# Side-chain changes in a minibinder designed against Cas2

The target was the bacterial CRISPR-associated endoribonuclease Cas2.

Target sequence: MFVIISYDISEDKRRNRIFKILKDYGQWIQYSVFECDLDKEDYLKMRDRLERTIDKDEDSIRFYFLCANCQDKIEKIGGPDKLFQDSIII

Starting binder: MSEEEREELQEVATPEDARLFIYLVLLFVANGVSPRESVRRANAIVVERNRPRLREVRARAAQ

Predicted structure:
Amino acid sequence: MFVIISYDISEDKRRNRIFKILKDYGQWIQYSVFECDLDKEDYLKMRDRLERTIDKDEDSIRFYFLCANCQDKIEKIGGPDKLFQDSIII
Amino acid sequence: MSEEEREELQEVATPEDARLFIYLVLLFVANGVSPRESVRRANAIVVERNRPRLREVRARAAQ
């Protein structure tokens, strides 16, 4: 599974913890974006670690699945949908 | 892209760069480009967009 991960974490210590978790599973591309190439088992482990670390009311993480056969192309954990209003600029 | 260029980009990238990157990846995938190639192309575009800013940061750091 090839997954692009974008995160928006309000508090610096939690953000550093999220960064360290993501480094165990993938590569930092830029700012708050990682790429991961994981099987389903490792994805679920990573997601569980991330979910236990974020503040669901203040933080959010989005998972963009880039496979043609993915049933859901975007998954999200966490609270306010701040990135929901970030339109793709064409 | 060299590892040094990746590290330098990570120092100067903005939230707008992250949004542009994700947009480009999704656009390439929608046009039938493989996931890895889509990431590679999107990353190259963002790096090139930031090249003037990278030169400015390098010039300041050389003091």

All structures were predicted, and every outcome came from comparing computed interfaces rather than from measurement.

## Candidate 1: F21I

F21I left the binder's predicted hold on the target about as it was. In the binder's second helix, Phe21 had packed against the target's Ile4, Ile29 and Val33, whereas the smaller Ile21 lay against Gln30. The binder's Gln10 and Ala13 picked up contacts with target Tyr31, while Ala13 left target Gln30 and binder Arg36 left target Phe2. These shifts may have cancelled out. The starting design remained the parent, the basis for the next change.

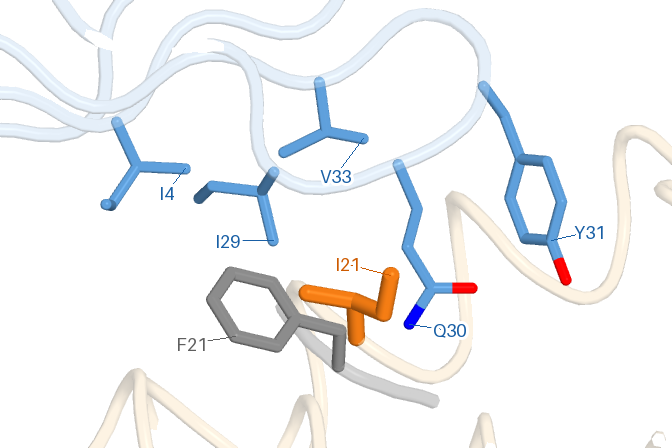
F21I, with the old side chain in gray, the new one in orange, and target Ile4, Ile29, Gln30, Tyr31 and Val33 in blue. Only one of the repeated predictions is pictured each time, with dashes for its possible hydrogen bonds; the text goes by what most predictions agree on, which may be fewer bonds.

## Candidate 2: N50Q

For the N50Q variant, predicted affinity rose sharply. Asn50, in the binder's third helix, had made no steady contact with the target, but Gln50 formed a hydrogen bond to target Gln30. Glutamine carries the same amide on a chain one methylene longer, which probably supplied the necessary reach. The binder's Gln10 also gained packing against target Gln30 and a hydrogen bond to the Tyr31 backbone. Binder Ala13 shifted from target Gln30 to Tyr31, and binder Phe21 lost target Ile4. This candidate became the parent.

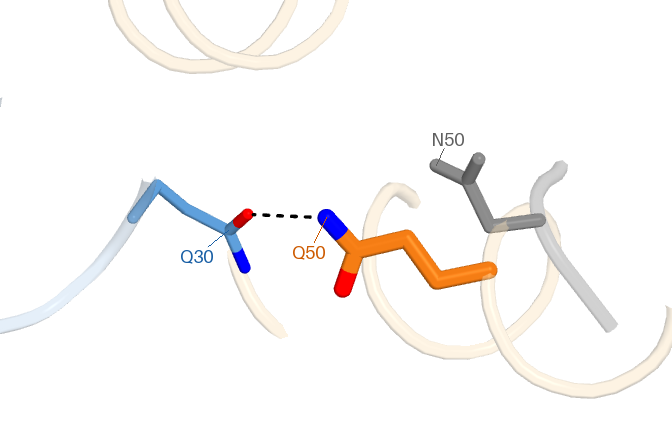
N50Q beside target Gln30.

## Candidate 3: Q10A

For modelled binding, Q10A was inconsequential. Gln10, in the binder's first helix, had touched target Trp28 and Gln30 and hydrogen-bonded to the Tyr31 backbone. Alanine kept only the Trp28 contact. New packing of binder Arg6 on target Trp28, and of binder Val29 on target Leu66, may have made up the difference. The parent was kept.

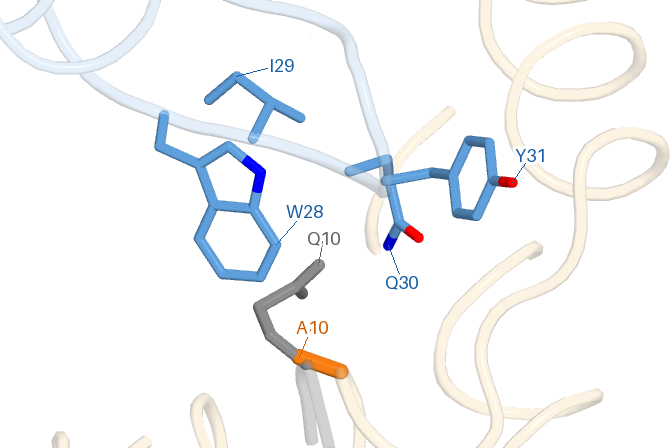
Q10A with target Trp28, Ile29, Gln30 and Tyr31.

## Candidate 4: A13K

A13K was predicted to make the design bind worse. Ala13, in a binder loop, had rested against target Tyr31. Lysine instead lay along target Trp28 and Gln30 and hydrogen-bonded to the Ile29 backbone. Meanwhile, binder Gln10 lost its contacts with target Gln30 and Tyr31, and binder Asn43 lost target Ile29. The long side chain seemed to disturb more than it added, and the change was dropped.

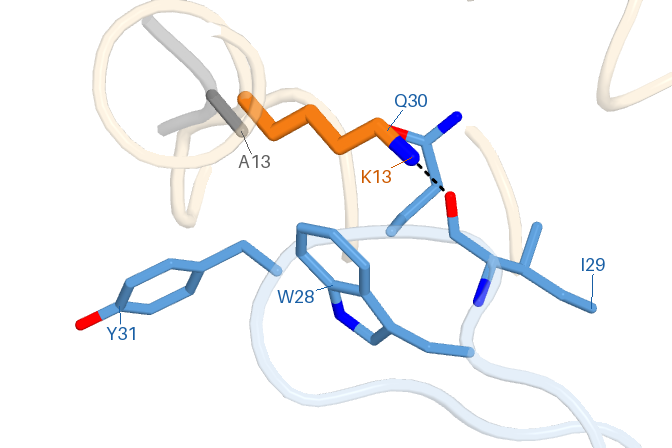
A13K with target Trp28, Ile29, Gln30 and Tyr31.

## Candidate 5: Q10T

Q10T left the computed hold on the target much like the parent's. As alanine had, threonine kept the contact with target Trp28 and gave up those with Gln30 and Tyr31, while binder Arg6 again settled against Trp28. The backbone hydrogen bond from the binder's Gln10 therefore looked dispensable. The change was not carried forward.

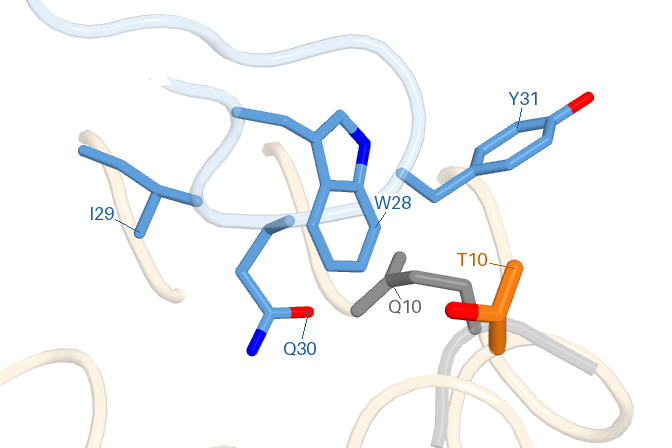
Q10T near target Trp28, Ile29, Gln30 and Tyr31.

## Candidate 6: Q50K

With Q50K, predicted affinity fell below the parent's. The binder's Lys50 still hydrogen-bonded to target Gln30, so the contacts did not explain the loss. A neutral amide, able to both donate and accept hydrogen bonds, may suit this partner better than a charged group that only donates. The binder kept Gln50.

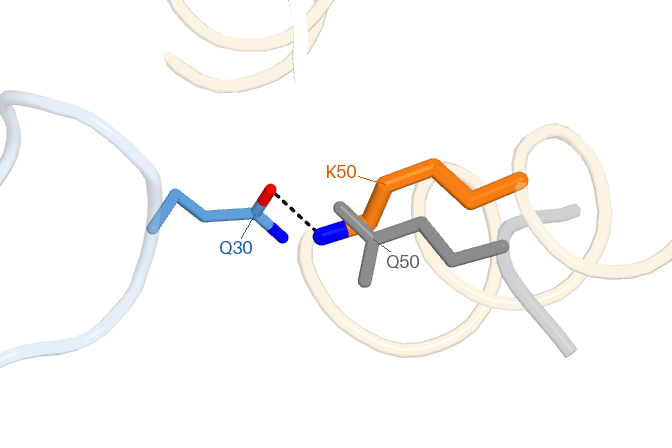
Q50K beside target Gln30.

## Candidate 7: R36F

R36F was harmful to predicted binding. Arg36, in the binder's third helix, had packed against target Phe2 and formed a salt bridge with Asp37. Phenylalanine cannot pair with a carboxylate in that way, and its ring found no stable contact. Losing both interactions with nothing in return was the likely cost, and the parent stood.

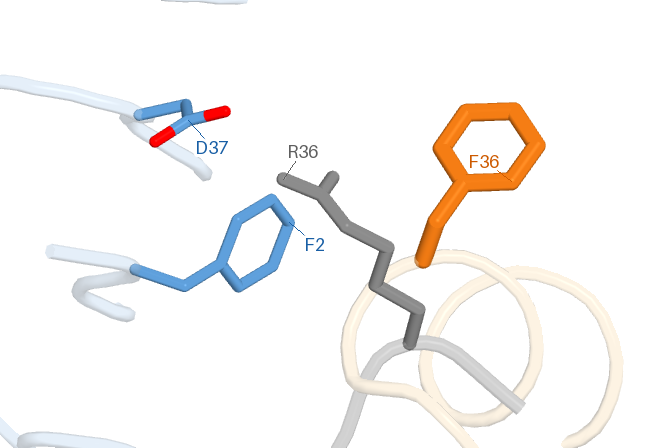
R36F with target Phe2 and Asp37.

## Candidate 8: A13L

In the predictions, A13L made the design bind far worse. The binder's loop residue traded target Tyr31 for Gln30, while the binder's Gln10, Val46 and Gln50 all lost their contacts with that same glutamine. Leucine appeared to crowd out the existing partners, and the broken hydrogen bond from Gln50 could explain why the loss was so large. The change was discarded.

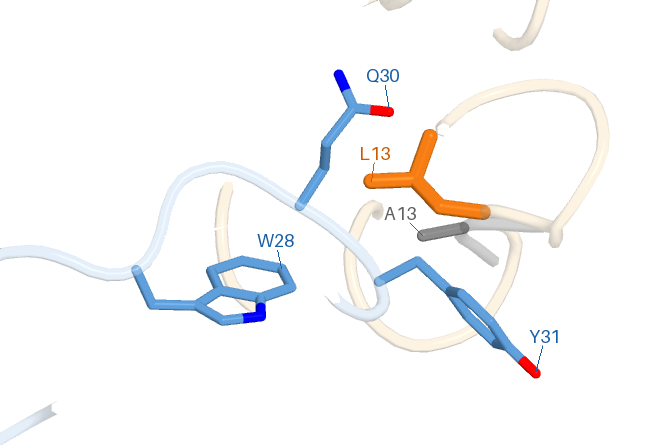
A13L with target Trp28, Gln30 and Tyr31.

## Candidate 9: F21I on the N50Q parent

F21I, now made alongside N50Q, tightened the predicted hold. The binder's Phe21 had touched target Ile29, Gln30 and Val33, whereas Ile21 touched only Gln30. Binder Val29 gained target Leu66 and binder Val39 gained target Ile29, although binder Val46 lost target Gln30. Removing the ring may have let the helices settle more favorably. The same change had been neutral in the starting design, so its value apparently depended on the binder's Gln50. This candidate became the parent.

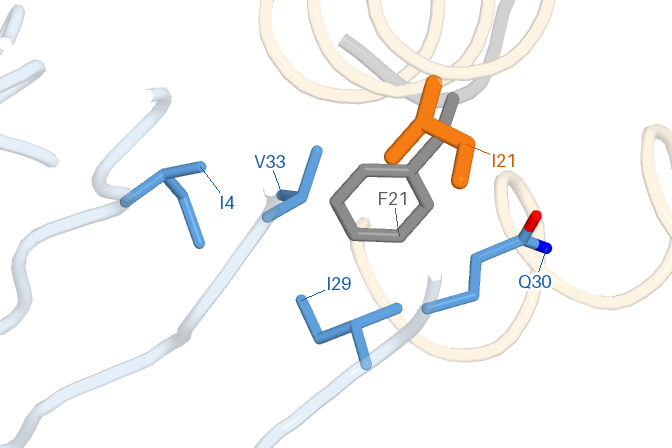
F21I with target Ile4, Ile29, Gln30 and Val33.

## Candidate 10: Q50A

For the Q50A variant, computed affinity fell steeply. Alanine could not hydrogen-bond to target Gln30 and only grazed Tyr31. A new contact between binder Ile21 and target Val33 did not compensate, which supported reading the hydrogen bond as an anchor of the interface. The parent was retained.

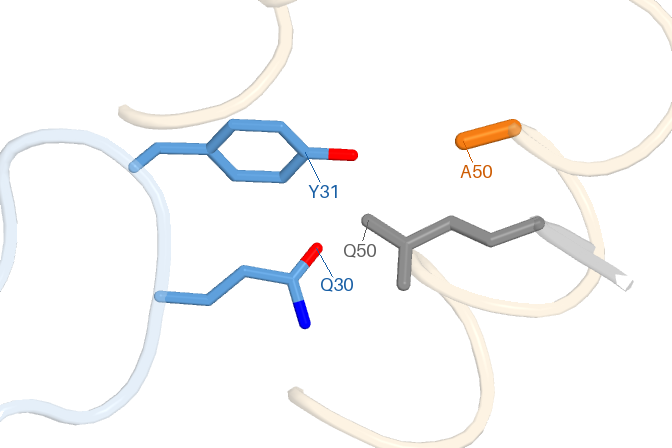
Q50A near target Gln30 and Tyr31.

## Candidate 11: I22V

I22V was detrimental to modelled binding. At this position in the binder's second helix, both residues packed against target Tyr64, so the contacts offered no clear reason. Valine is one carbon smaller and may have filled the hydrophobic site less completely. The binder kept Ile22.

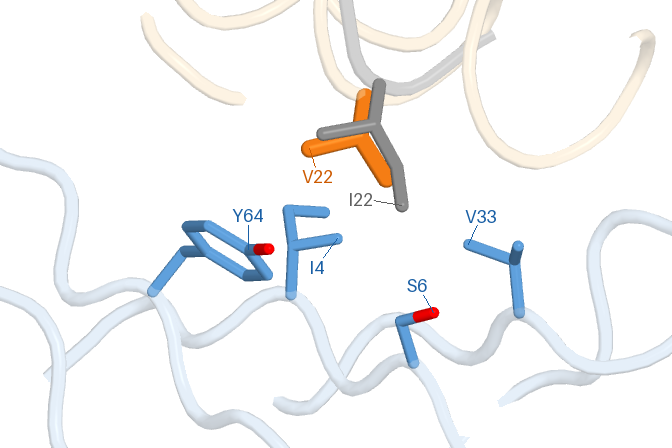
I22V with target Ile4, Ser6, Val33 and Tyr64.

## Candidate 12: A13S

A13S made the design a poorer binder in the predictions. Serine formed a hydrogen bond to target Gln30 but gave up alanine's packing against Tyr31, and binder Val39 lost target Ile4. Like lysine and leucine, it exchanged Tyr31 for Gln30, suggesting that this loop position was best served by a side chain both small and nonpolar. The change was dropped.

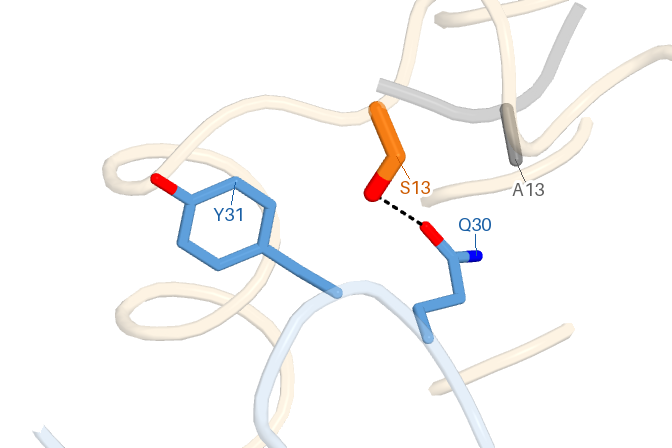
A13S beside target Gln30 and Tyr31.

## Candidate 13: T14I

T14I left the predicted hold essentially unchanged. Threonine and isoleucine alike only brushed target Tyr31 from the binder's loop, although binder Ile22 gained a contact with target Ser6. The position seemed too peripheral for added hydrophobic surface to matter, and the parent stayed.

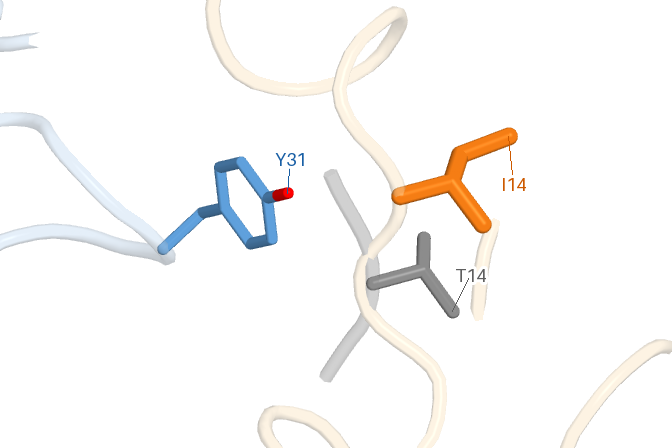
T14I near target Tyr31.

## Candidate 14: R36Y

With R36Y, predicted affinity stayed level. The salt bridge to target Asp37 disappeared, and the tyrosine scarcely reached Phe2. However, binder Arg40 formed a new salt bridge with target Glu35. No such replacement had appeared with R36F, which might account for the different outcomes, though the parents also differed. The change was not adopted.

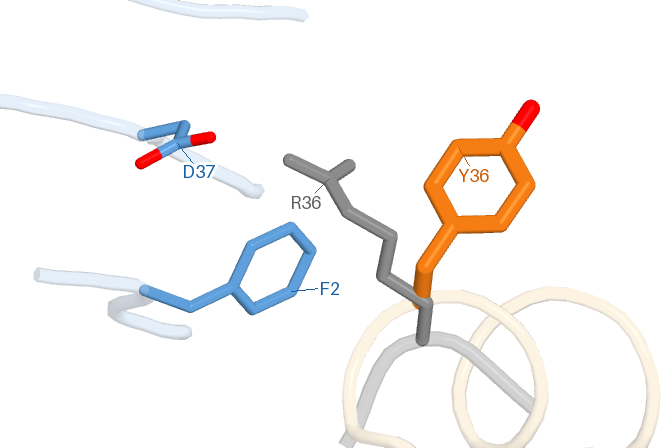
R36Y with target Phe2 and Asp37.

## Candidate 15: I22K

I22K was severely harmful to predicted binding. The binder's Ile22 had packed against target Tyr64, but the lysine variant could not be placed reliably on the target, so its contacts were unknown. Burying a charge in a hydrophobic site is costly and was a plausible cause. The parent was kept.

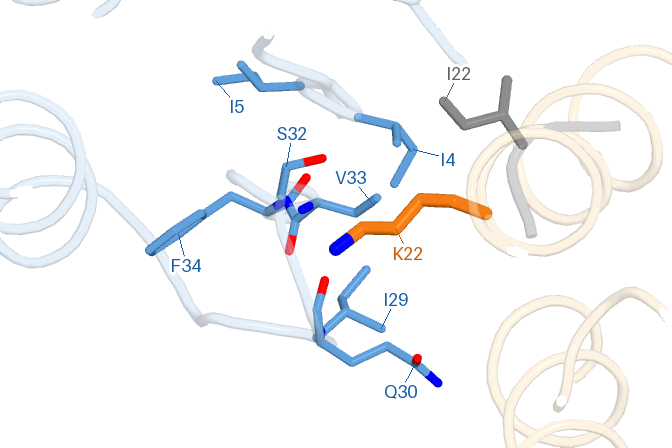
I22K, laid onto the parent's pose, with target residues including Ile4, Ile29, Gln30 and Val33.

## Candidate 16: L26F

L26F was predicted to make the design bind better. Leu26, in the binder's second helix, had touched only target Tyr64. Phenylalanine kept that contact and extended to Leu66 and Ile88, although binder Val29 lost target Leu66. The broad ring probably covered more of this hydrophobic patch. This candidate became the parent.

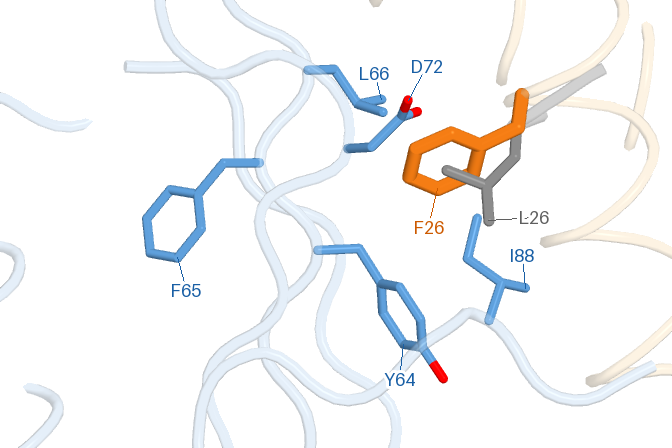
L26F with target Tyr64, Phe65, Leu66, Asp72 and Ile88.

## Candidate 17: V25A

V25A left the modelled hold tighter than the parent's. Ala25, in the binder's second helix, still packed against target Leu66, as valine had. The gains came nearby: binder Phe26 added target Phe65 and Gln71, and binder Val29 regained target Leu66. Trimming the branched side chain may have let its neighbors approach more closely, and alanine's preference for helices may also have helped. The change was carried forward.

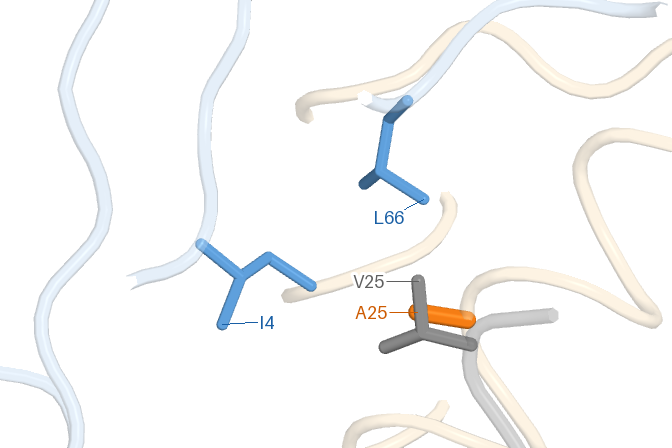
V25A with target Ile4 and Leu66.

## Candidate 18: Q10M

For the Q10M variant, computed affinity held steady. Methionine packed against target Trp28 and Tyr31 but lacked glutamine's Gln30 contact and backbone hydrogen bond, while binder Glu3 gained a contact with Trp28. As with alanine and threonine, other packing seemed to cover the loss. The parent stood.

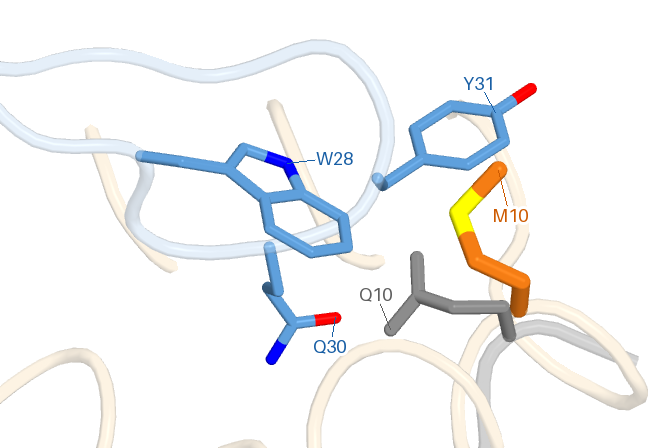
Q10M near target Trp28, Gln30 and Tyr31.

## Candidate 19: Q50N

Q50N was very damaging to predicted binding. The restored asparagine hardly reached target Gln30 and the hydrogen bond was lost, a deficit that new packing of binder Gln10 on target Tyr31 did not offset. Side-chain length appeared to remain decisive even after the second helix had been repacked. The change was rejected.

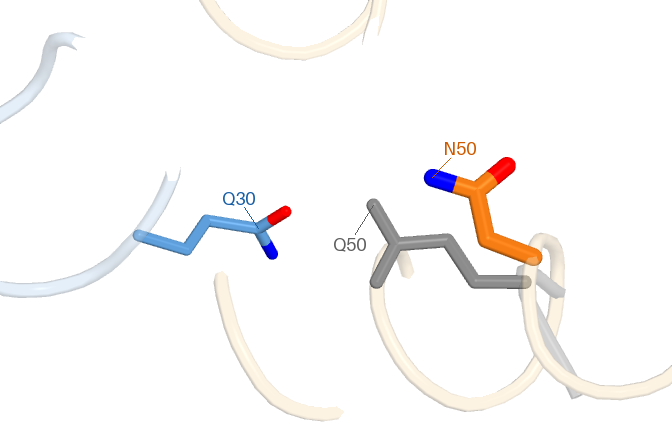
Q50N beside target Gln30.

## The final design: F21I, V25A, L26F and N50Q

Candidate 17 was the best design overall. It was predicted to bind far better than the starting design, and its interface was modelled with confidence.

Final binder: MSEEEREELQEVATPEDARLIIYLAFLFVANGVSPRESVRRANAIVVERQRPRLREVRARAAQ

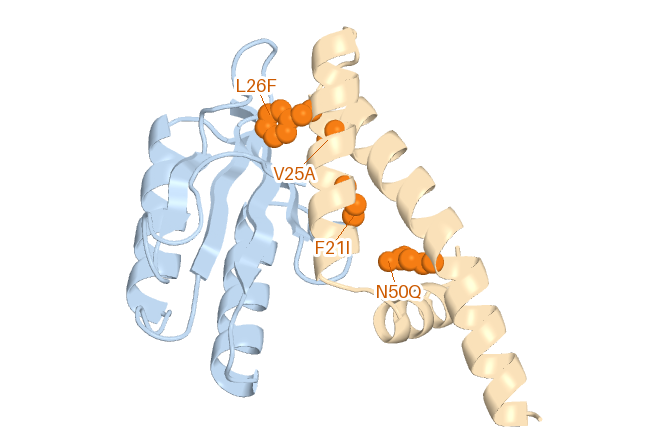
The final complex, with the target in pale blue, the binder in pale orange, and the side chains changed by F21I, V25A, L26F and N50Q as orange spheres.

## What the predictions favored against Cas2

Around the target's Gln30, the predictions favored a neutral amide with enough reach. Glutamine at binder position 50 provided it; lysine did worse, and asparagine and alanine far worse. In the final model, binder Asn43 also hydrogen-bonded to that target residue. Nearby, the favored binder residues were Ala13, lying against target Tyr31, and, once Gln50 was present, Ile21 in place of phenylalanine.

At the target's Tyr64 and Leu66, the predictions favored hydrophobic side chains of complementary size: isoleucine at binder position 22, phenylalanine at 26 and a small alanine beside it at 25. The binder's Pro35 and Val39 covered target Phe2, though neither was varied. The target's acidic Glu35 and Asp37 seemed to call for a positive partner, supplied by binder Arg36 or, in one candidate, Arg40. Binder positions 10 and 14 tolerated every replacement tried.

The changes to avoid, by these predictions, were shortening the binder's Gln50, placing bulk or polarity at position 13, shrinking or charging position 22, and removing the salt bridge at 36 without a substitute.